A helical minibinder for tetracycline repressor protein class E

The target was tetracycline repressor protein class E from Amycolatopsis, in a sequence that may represent only one domain of the protein.

Target sequence: MLKTALAILRQYGLADLSMRRVATELEVRPSALYWHFTNKQALLTAMADTVLSGVAPRSPRMRWDRQLERLAVDLRAALLAVTDGAELVSISQASGLSSAAVGDHLVAAARRGGLSARDAAAVRTAVWQLVIGLTIEQQTRAQMAGIGALPPSDREFDREFADGLALILDGARHRLPGEGQ

The starting design was a 71-residue minibinder that presented two helices to it.

Starting binder sequence: MSRKASRERRARLVRKWPELKKNRAALDRAGDESRASGGTPESRRRVDEAFERYEKALQEFYEEMAAVKAA

The site was mostly helical. One part combined the nonpolar target residues L14, A15, L44, I91 and A94 with the polar K40, Q41, E87, S90 and Q93, and with D84 in a loop. The other ran along the target helix from I136 to I147 and into the loop bearing A149 and L150.

All structures and binding effects described here were computed by a predictive model, and none was measured. Each trial made paired replacements in the binder and was compared with the reference, meaning the best design up to that point.

Trial 1. With D28→H + V68→I, the modelled interface improved. Binder D28, on the first helix, had only grazed target S90. Histidine hydrogen-bonded to that serine's side chain and backbone and lay against target Q93 and A94. On the second helix, I68 touched target I147 as the valine had, and binder D48 gained a hydrogen bond to target Q41. The compact, polar imidazole plausibly suited its partly polar surroundings, although the two replacements could not be separated. Both were carried into the reference.

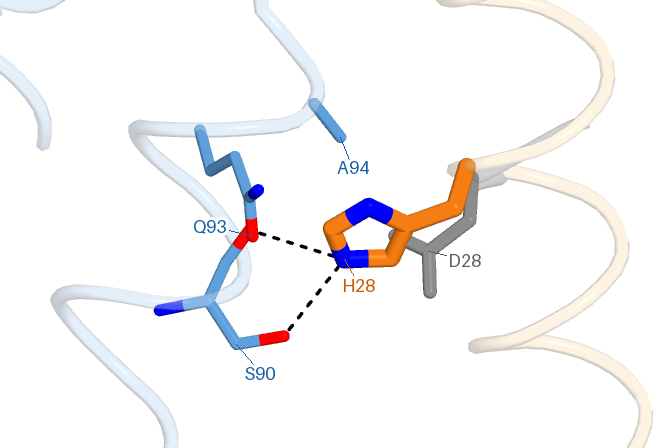
D28→H is shown with the old side chain in gray, the new one in orange, and target S90, Q93 and A94 in blue. Dashes in these pictures mark polar contacts in a single prediction; the text follows the consensus of the predictions, so the two can differ.

Trial 2. R10→V + M65→K was predicted to diminish binding. Near the start of the first helix, valine kept the arginine's contact with target A149 but lost its hydrogen bond to the backbone of target G148. On the second helix, methionine had rested on target Q143 and I147, whereas lysine hydrogen-bonded to Q143 while still touching I147. A charge beside that nonpolar residue may have cost more than the new bond repaid. The reference was unchanged.

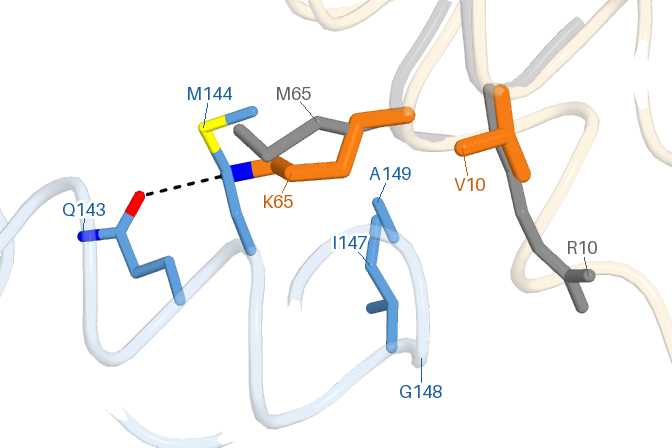
M65→K and R10→V are shown with target Q143, M144, I147, G148 and A149.

Trial 3. Y54→W + Y62→K gave much higher predicted affinity. Both positions lay on the second helix. Tryptophan preserved the tyrosine's hydrogen bond to target E87 and its packing against E87 and I91, and also reached target L14. An indole offers a broader nonpolar face while retaining a hydrogen-bond donor, which suited this mixed patch. At position 62, lysine kept the contact with target A15, exchanged a hydrogen bond to target D84 for a salt bridge, and added a hydrogen bond to target Q143. Either replacement could have contributed, and the pair entered the reference.

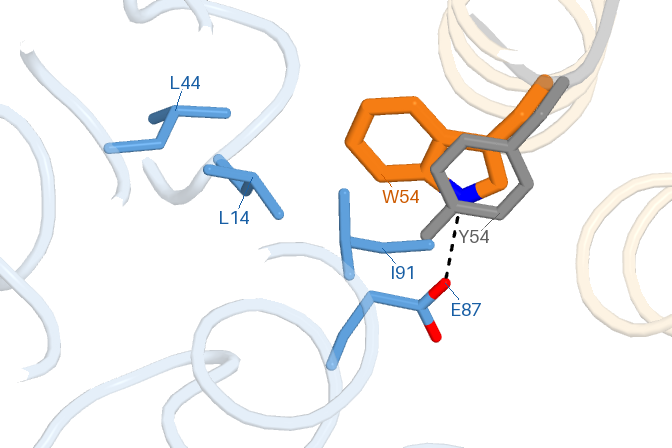
Y54→W is shown with target L14, L44, E87 and I91.

Trial 4. The modelled interface deteriorated sharply with H28→Y + Q59→D, and the pair was dropped. Tyrosine gave up the histidine's hydrogen bonds to target S90 and its contact with A94, instead lying against target Q93 and hydrogen-bonding to Q129. Binder position 59 only brushed target A15 before and after. The larger ring may not have fitted the histidine's place, though an effect of the added negative charge could not be excluded.

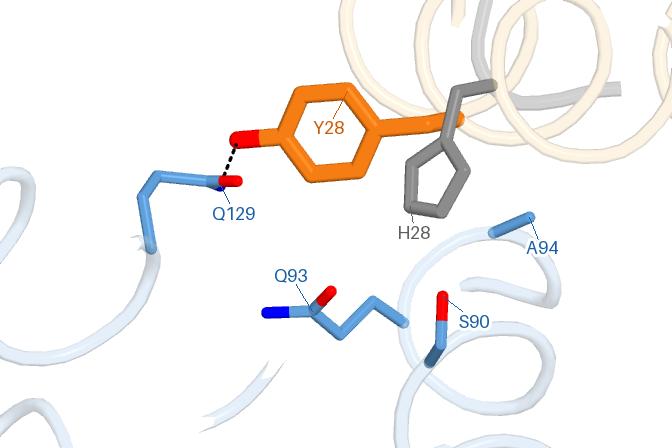
H28→Y is shown with target S90, Q93, A94 and Q129.

Trial 5. For L13→Y + K69→I, predicted binding was weaker. Binder L13 had rested on target M144. Tyrosine kept that contact, extended to target I147 and A149, and hydrogen-bonded to Q143, while I69 touched I147 as the lysine had. Meanwhile, binder K62 lost its salt bridge to target D84 and its own bond to Q143. The tyrosine may have gained its contacts by disturbing the fit nearby. Neither replacement was kept.

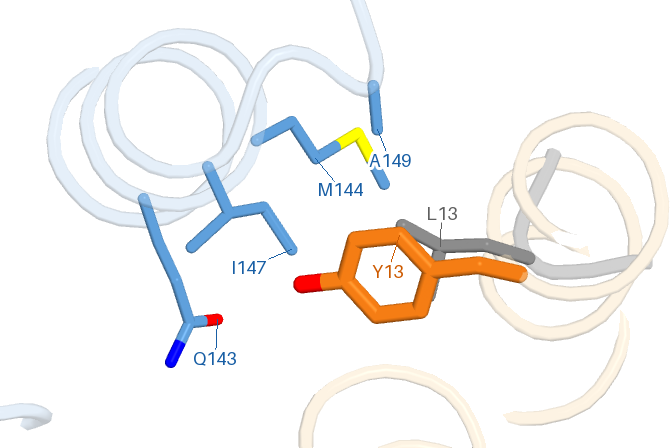
L13→Y is shown with target Q143, M144, I147 and A149.

Trial 6. The variant R10→Q + H28→F was predicted to bind far more weakly and was set aside. Glutamine retained the contact with target A149 and added a hydrogen bond to the backbone of G148. Phenylalanine, which has no polar side-chain atoms, lost the histidine's bonds to target S90 and its contact with A94, and settled against Q93. The resemblance to trial 4 suggested that a six-membered aromatic ring was poorly accommodated at position 28.

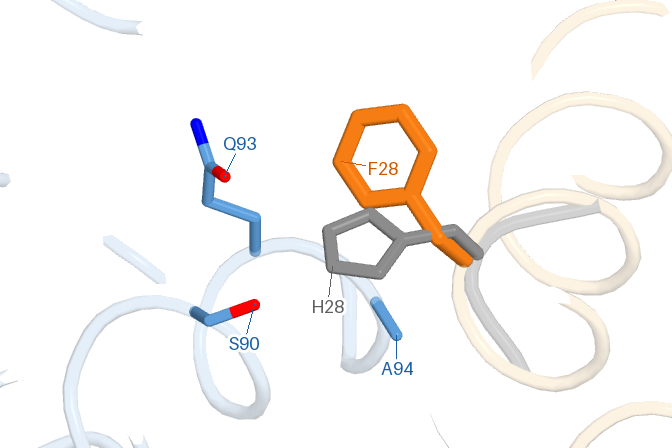
H28→F is shown with target S90, Q93 and A94.

Trial 7. V14→F + E63→A was predicted to boost binding. Binder V14 had scarcely reached target A149 and L150, but phenylalanine packed against target M144 and L150, probably covering more of their nonpolar surface. Position 63 had no persistent contact with the target as either glutamate or alanine. The visible gain was therefore at position 14, although removing a charge might have helped indirectly. Both replacements joined the reference.

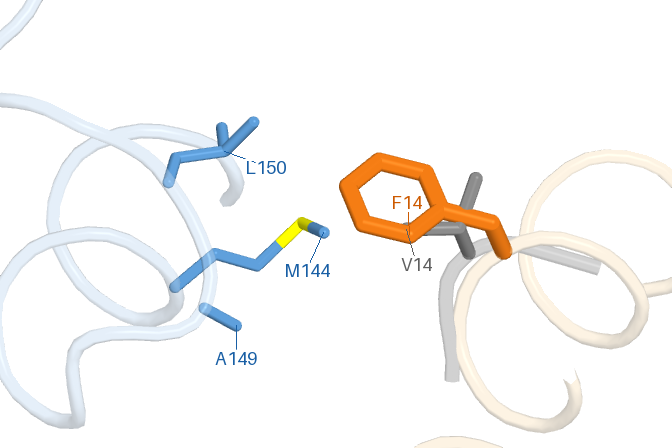
V14→F is shown with target M144, A149 and L150.

Trial 8. Predicted affinity was essentially unchanged by R35→M + R44→H. Binder R35 had skimmed target Q93, A94 and G96, and R44 had hydrogen-bonded to the backbone of target S95. Neither new residue held a lasting contact. These arginines thus appeared dispensable, as flexible side chains at the rim of an interface often are. The reference stood.

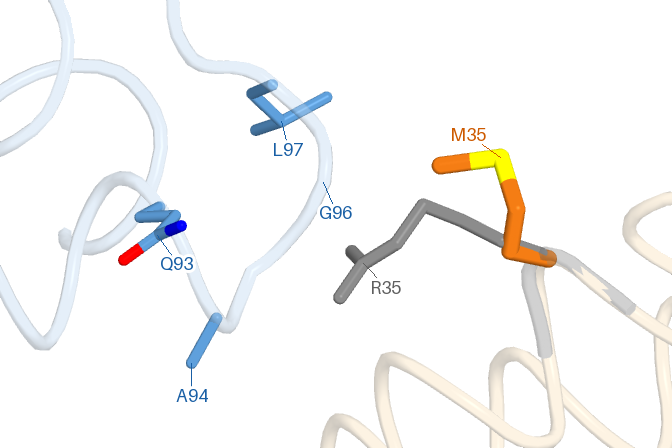
R35→M is shown with target Q93, A94, G96 and L97.

Trial 9. K21→I + K62→F left predicted binding about level, and the reference was retained. Isoleucine lost the faint contact of binder K21 with target E137. Phenylalanine at position 62 forfeited the salt bridge to target D84 and the hydrogen bond to Q143, but packed against A15 and Q143. Nonpolar contact may have compensated for the polar interactions, so the salt bridge from trial 3 did not seem essential.

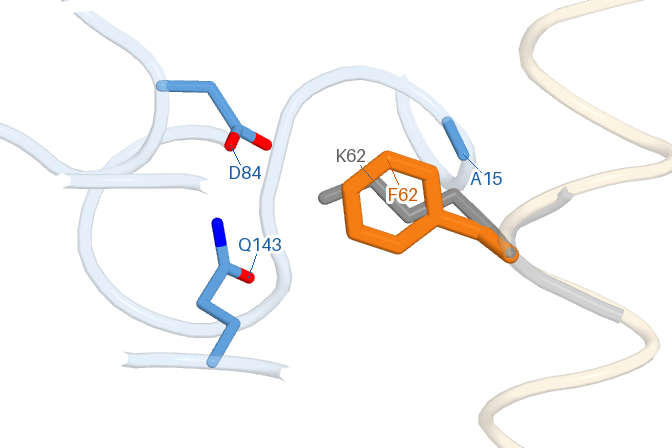
K62→F is shown with target A15, D84 and Q143.

Trial 10. R10→V + F14→L made little difference to the modelled interface and was not adopted. Valine lay against target A149, whose backbone the arginine had hydrogen-bonded. The binder's new leucine touched target M144 and L150 only lightly, so the firmer packing of F14 was not clearly required, and the contacts left the gain in trial 7 partly unexplained. The tolerance of V10 here pointed to M65→K as the likelier liability in trial 2, although the reference had since changed.

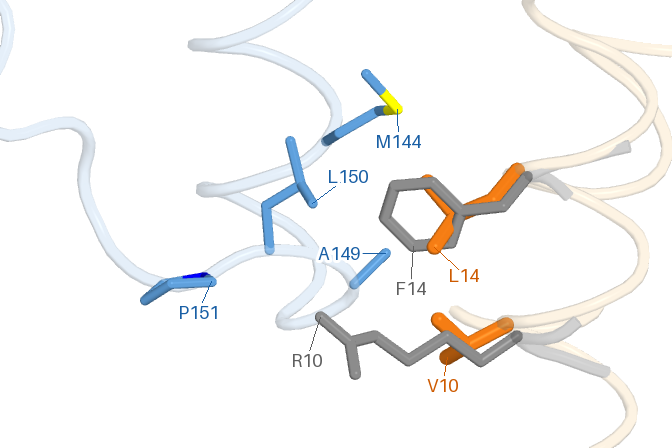
F14→L and R10→V are shown with target M144, A149, L150 and P151.

Trial 11. Predicted affinity was lower with R24→N + F51→T. On the first helix, R24 had formed a salt bridge with target E87 and lain against I136, whereas the shorter, neutral asparagine hydrogen-bonded to E87 and S90. On the second, F51 had covered target Q41, L44 and I91, but threonine hardly reached Q41. Binder D48 also lost its bond to Q41. Loss of the charge pair, the aromatic packing or both could have explained the decline. The pair was discarded.

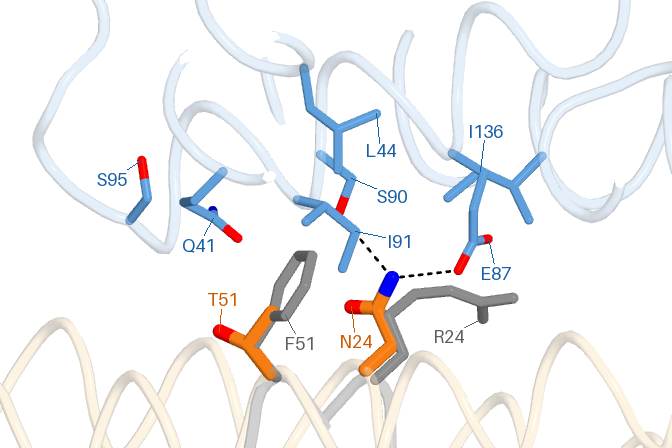
R24→N and F51→T are shown with target Q41, L44, E87, S90, I91, S95 and I136.

Trial 12. With H28→V + R35→D, predicted binding was about as strong as before, and the reference stayed. Valine merely grazed target S90, without the histidine's hydrogen bonds, and aspartate lost the arginine's slight contacts around target Q93. Binder V47 gained a contact with target A94. Since the bonds to S90 could be given up here, bulk became a better explanation for trials 4 and 6 than lost hydrogen bonding.

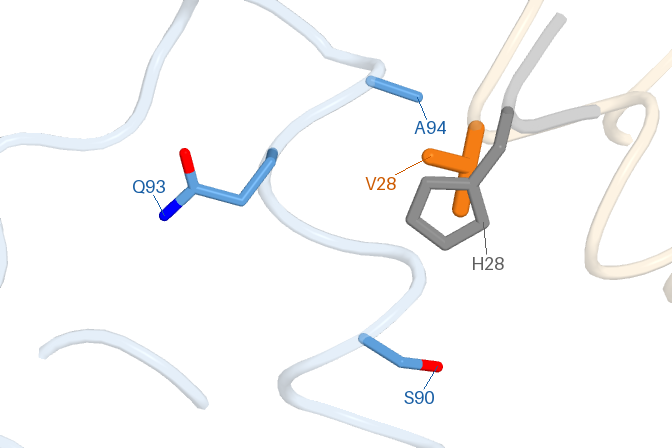
H28→V is shown with target S90, Q93 and A94.

Trial 13. L13→F + W17→K was predicted to weaken binding and was not carried forward. Phenylalanine extended the leucine's contact with target M144 to I147 and A149. Binder W17 had spread across target T140, R141 and M144. Lysine still touched T140 and M144 and formed a salt bridge with target E137, but brought its positive charge close to R141. Repulsion and the loss of the broad indole face may have outweighed that bridge, though F13 could have shared the cost.

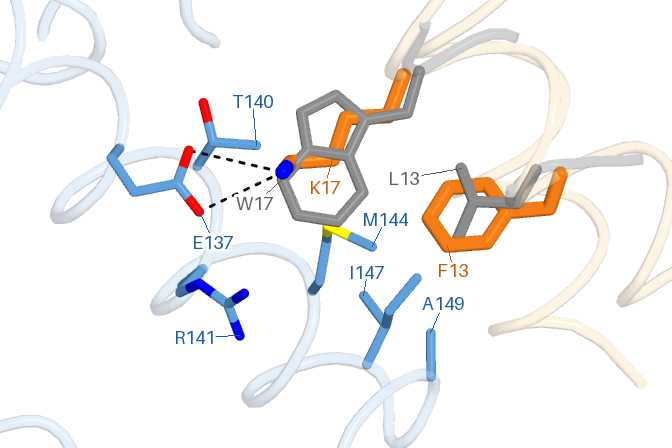
W17→K and L13→F are shown with target E137, T140, R141, M144, I147 and A149.

Trial 14. Under G31→L + E55→R, predicted affinity fell steeply. Leucine packed against target A94, which the glycine had only approached, but binder L27 and H28 both lost their contacts with that alanine, suggesting crowding. Binder E55 had lain against target K40 in a salt bridge. Arginine replaced this attraction with a like charge and made only marginal contact. Both replacements offered plausible causes, and neither was retained.

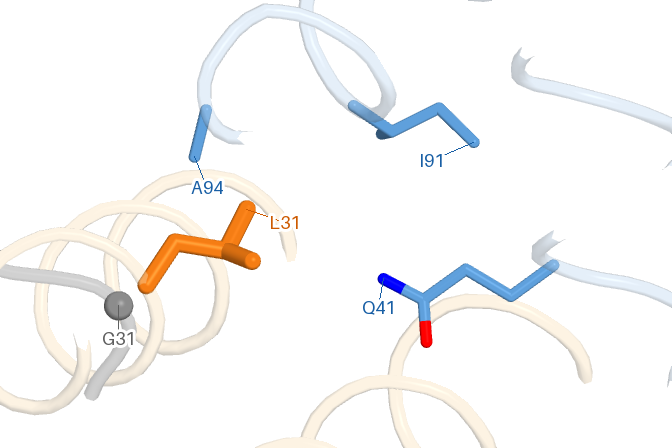
G31→L is shown with target Q41, I91 and A94.

Trial 15. L13→I + M65→Y led to much weaker predicted binding, leaving the reference in place. Isoleucine kept the contact with target M144 and added A149. Binder M65 had nestled among target Q143, M144 and I147, whereas tyrosine hydrogen-bonded to Q143 and touched Q143 and I147 but no longer M144. As in trial 2, a new bond to Q143 accompanied a decline. A flexible, nonpolar side chain may have fitted best, although the branched I13 could also have strained its helix.

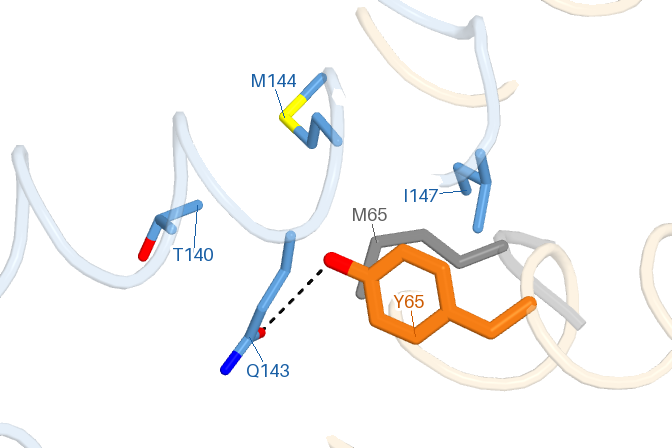
M65→Y is shown with target T140, Q143, M144 and I147.

Trial 16. L13→F + W54→R was predicted to diminish binding greatly and was dropped. The model could not place this binder reliably, so no new contacts could be assigned. In the reference, L13 had touched target M144, and W54 had covered target L14, E87 and I91 while hydrogen-bonding to E87. Arginine could in principle pair with E87, but would be a poor substitute against the nonpolar residues. F13 had been present in the smaller decline of trial 13, making the loss of W54 the likelier main cause.

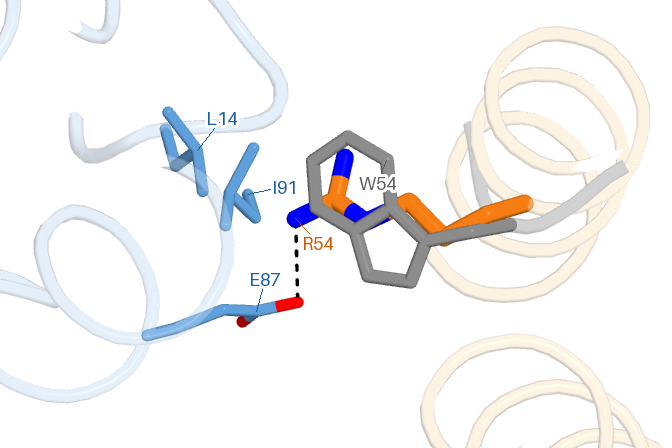
W54→R is shown with target L14, E87 and I91.

Trial 17. L20→F + H28→N had no appreciable effect on predicted affinity and was not taken up. Phenylalanine packed against target E87, which the leucine had only skimmed. Asparagine kept a hydrogen bond to target S90 but lost the histidine's backbone bond and its contact with A94. This again suggested that position 28 accepted compact side chains of differing polarity.

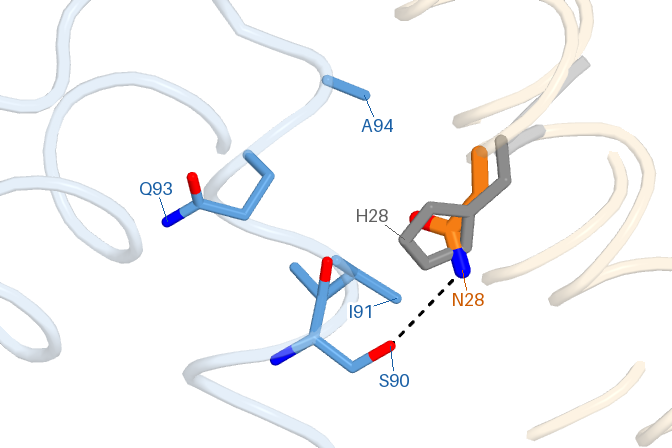
H28→N is shown with target S90, I91, Q93 and A94.

The best design overall was the reference established in trial 7, carrying V14→F + D28→H + Y54→W + Y62→K + E63→A + V68→I. Its interface was modelled with confidence, and its predicted binding was much stronger than that of the starting design.

Final binder sequence: MSRKASRERRARLFRKWPELKKNRAALHRAGDESRASGGTPESRRRVDEAFERWEKALQEFKAEMAAIKAA

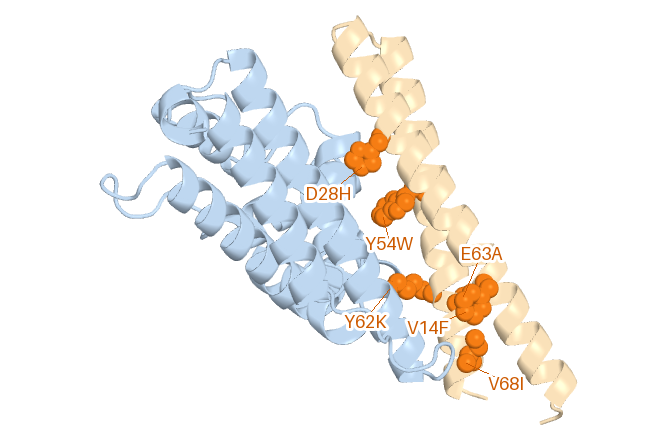
The final complex is shown with the target in pale blue, the binder in pale orange, and the side chains that differ from the start as orange spheres.

Because replacements were always paired, preferences at single positions remained inferences. The predictions favored large aromatics at binder positions 51 and 54 over the patch formed by target L14, L44 and I91, with W54 also donating a hydrogen bond to E87. Along target T140 to L150, they favored a nonpolar cover that included W17, a flexible M65, L13, and phenylalanine or leucine at position 14. The favored designs also kept complementary charges, with binder R24 facing target E87 and binder E55 facing target K40. Binder position 62 accepted lysine or phenylalanine, and positions 10, 21, 35 and 44 appeared permissive.

Near target S90 and A94, the predictions favored a compact residue at binder position 28 (histidine, asparagine or valine) and glycine at 31. They argued against added bulk at those positions, against lysine or tyrosine at 65, and against positive charge at 17, 54 or 55. An extra hydrogen bond or salt bridge was no assurance of tighter predicted binding when it came at the expense of close nonpolar packing.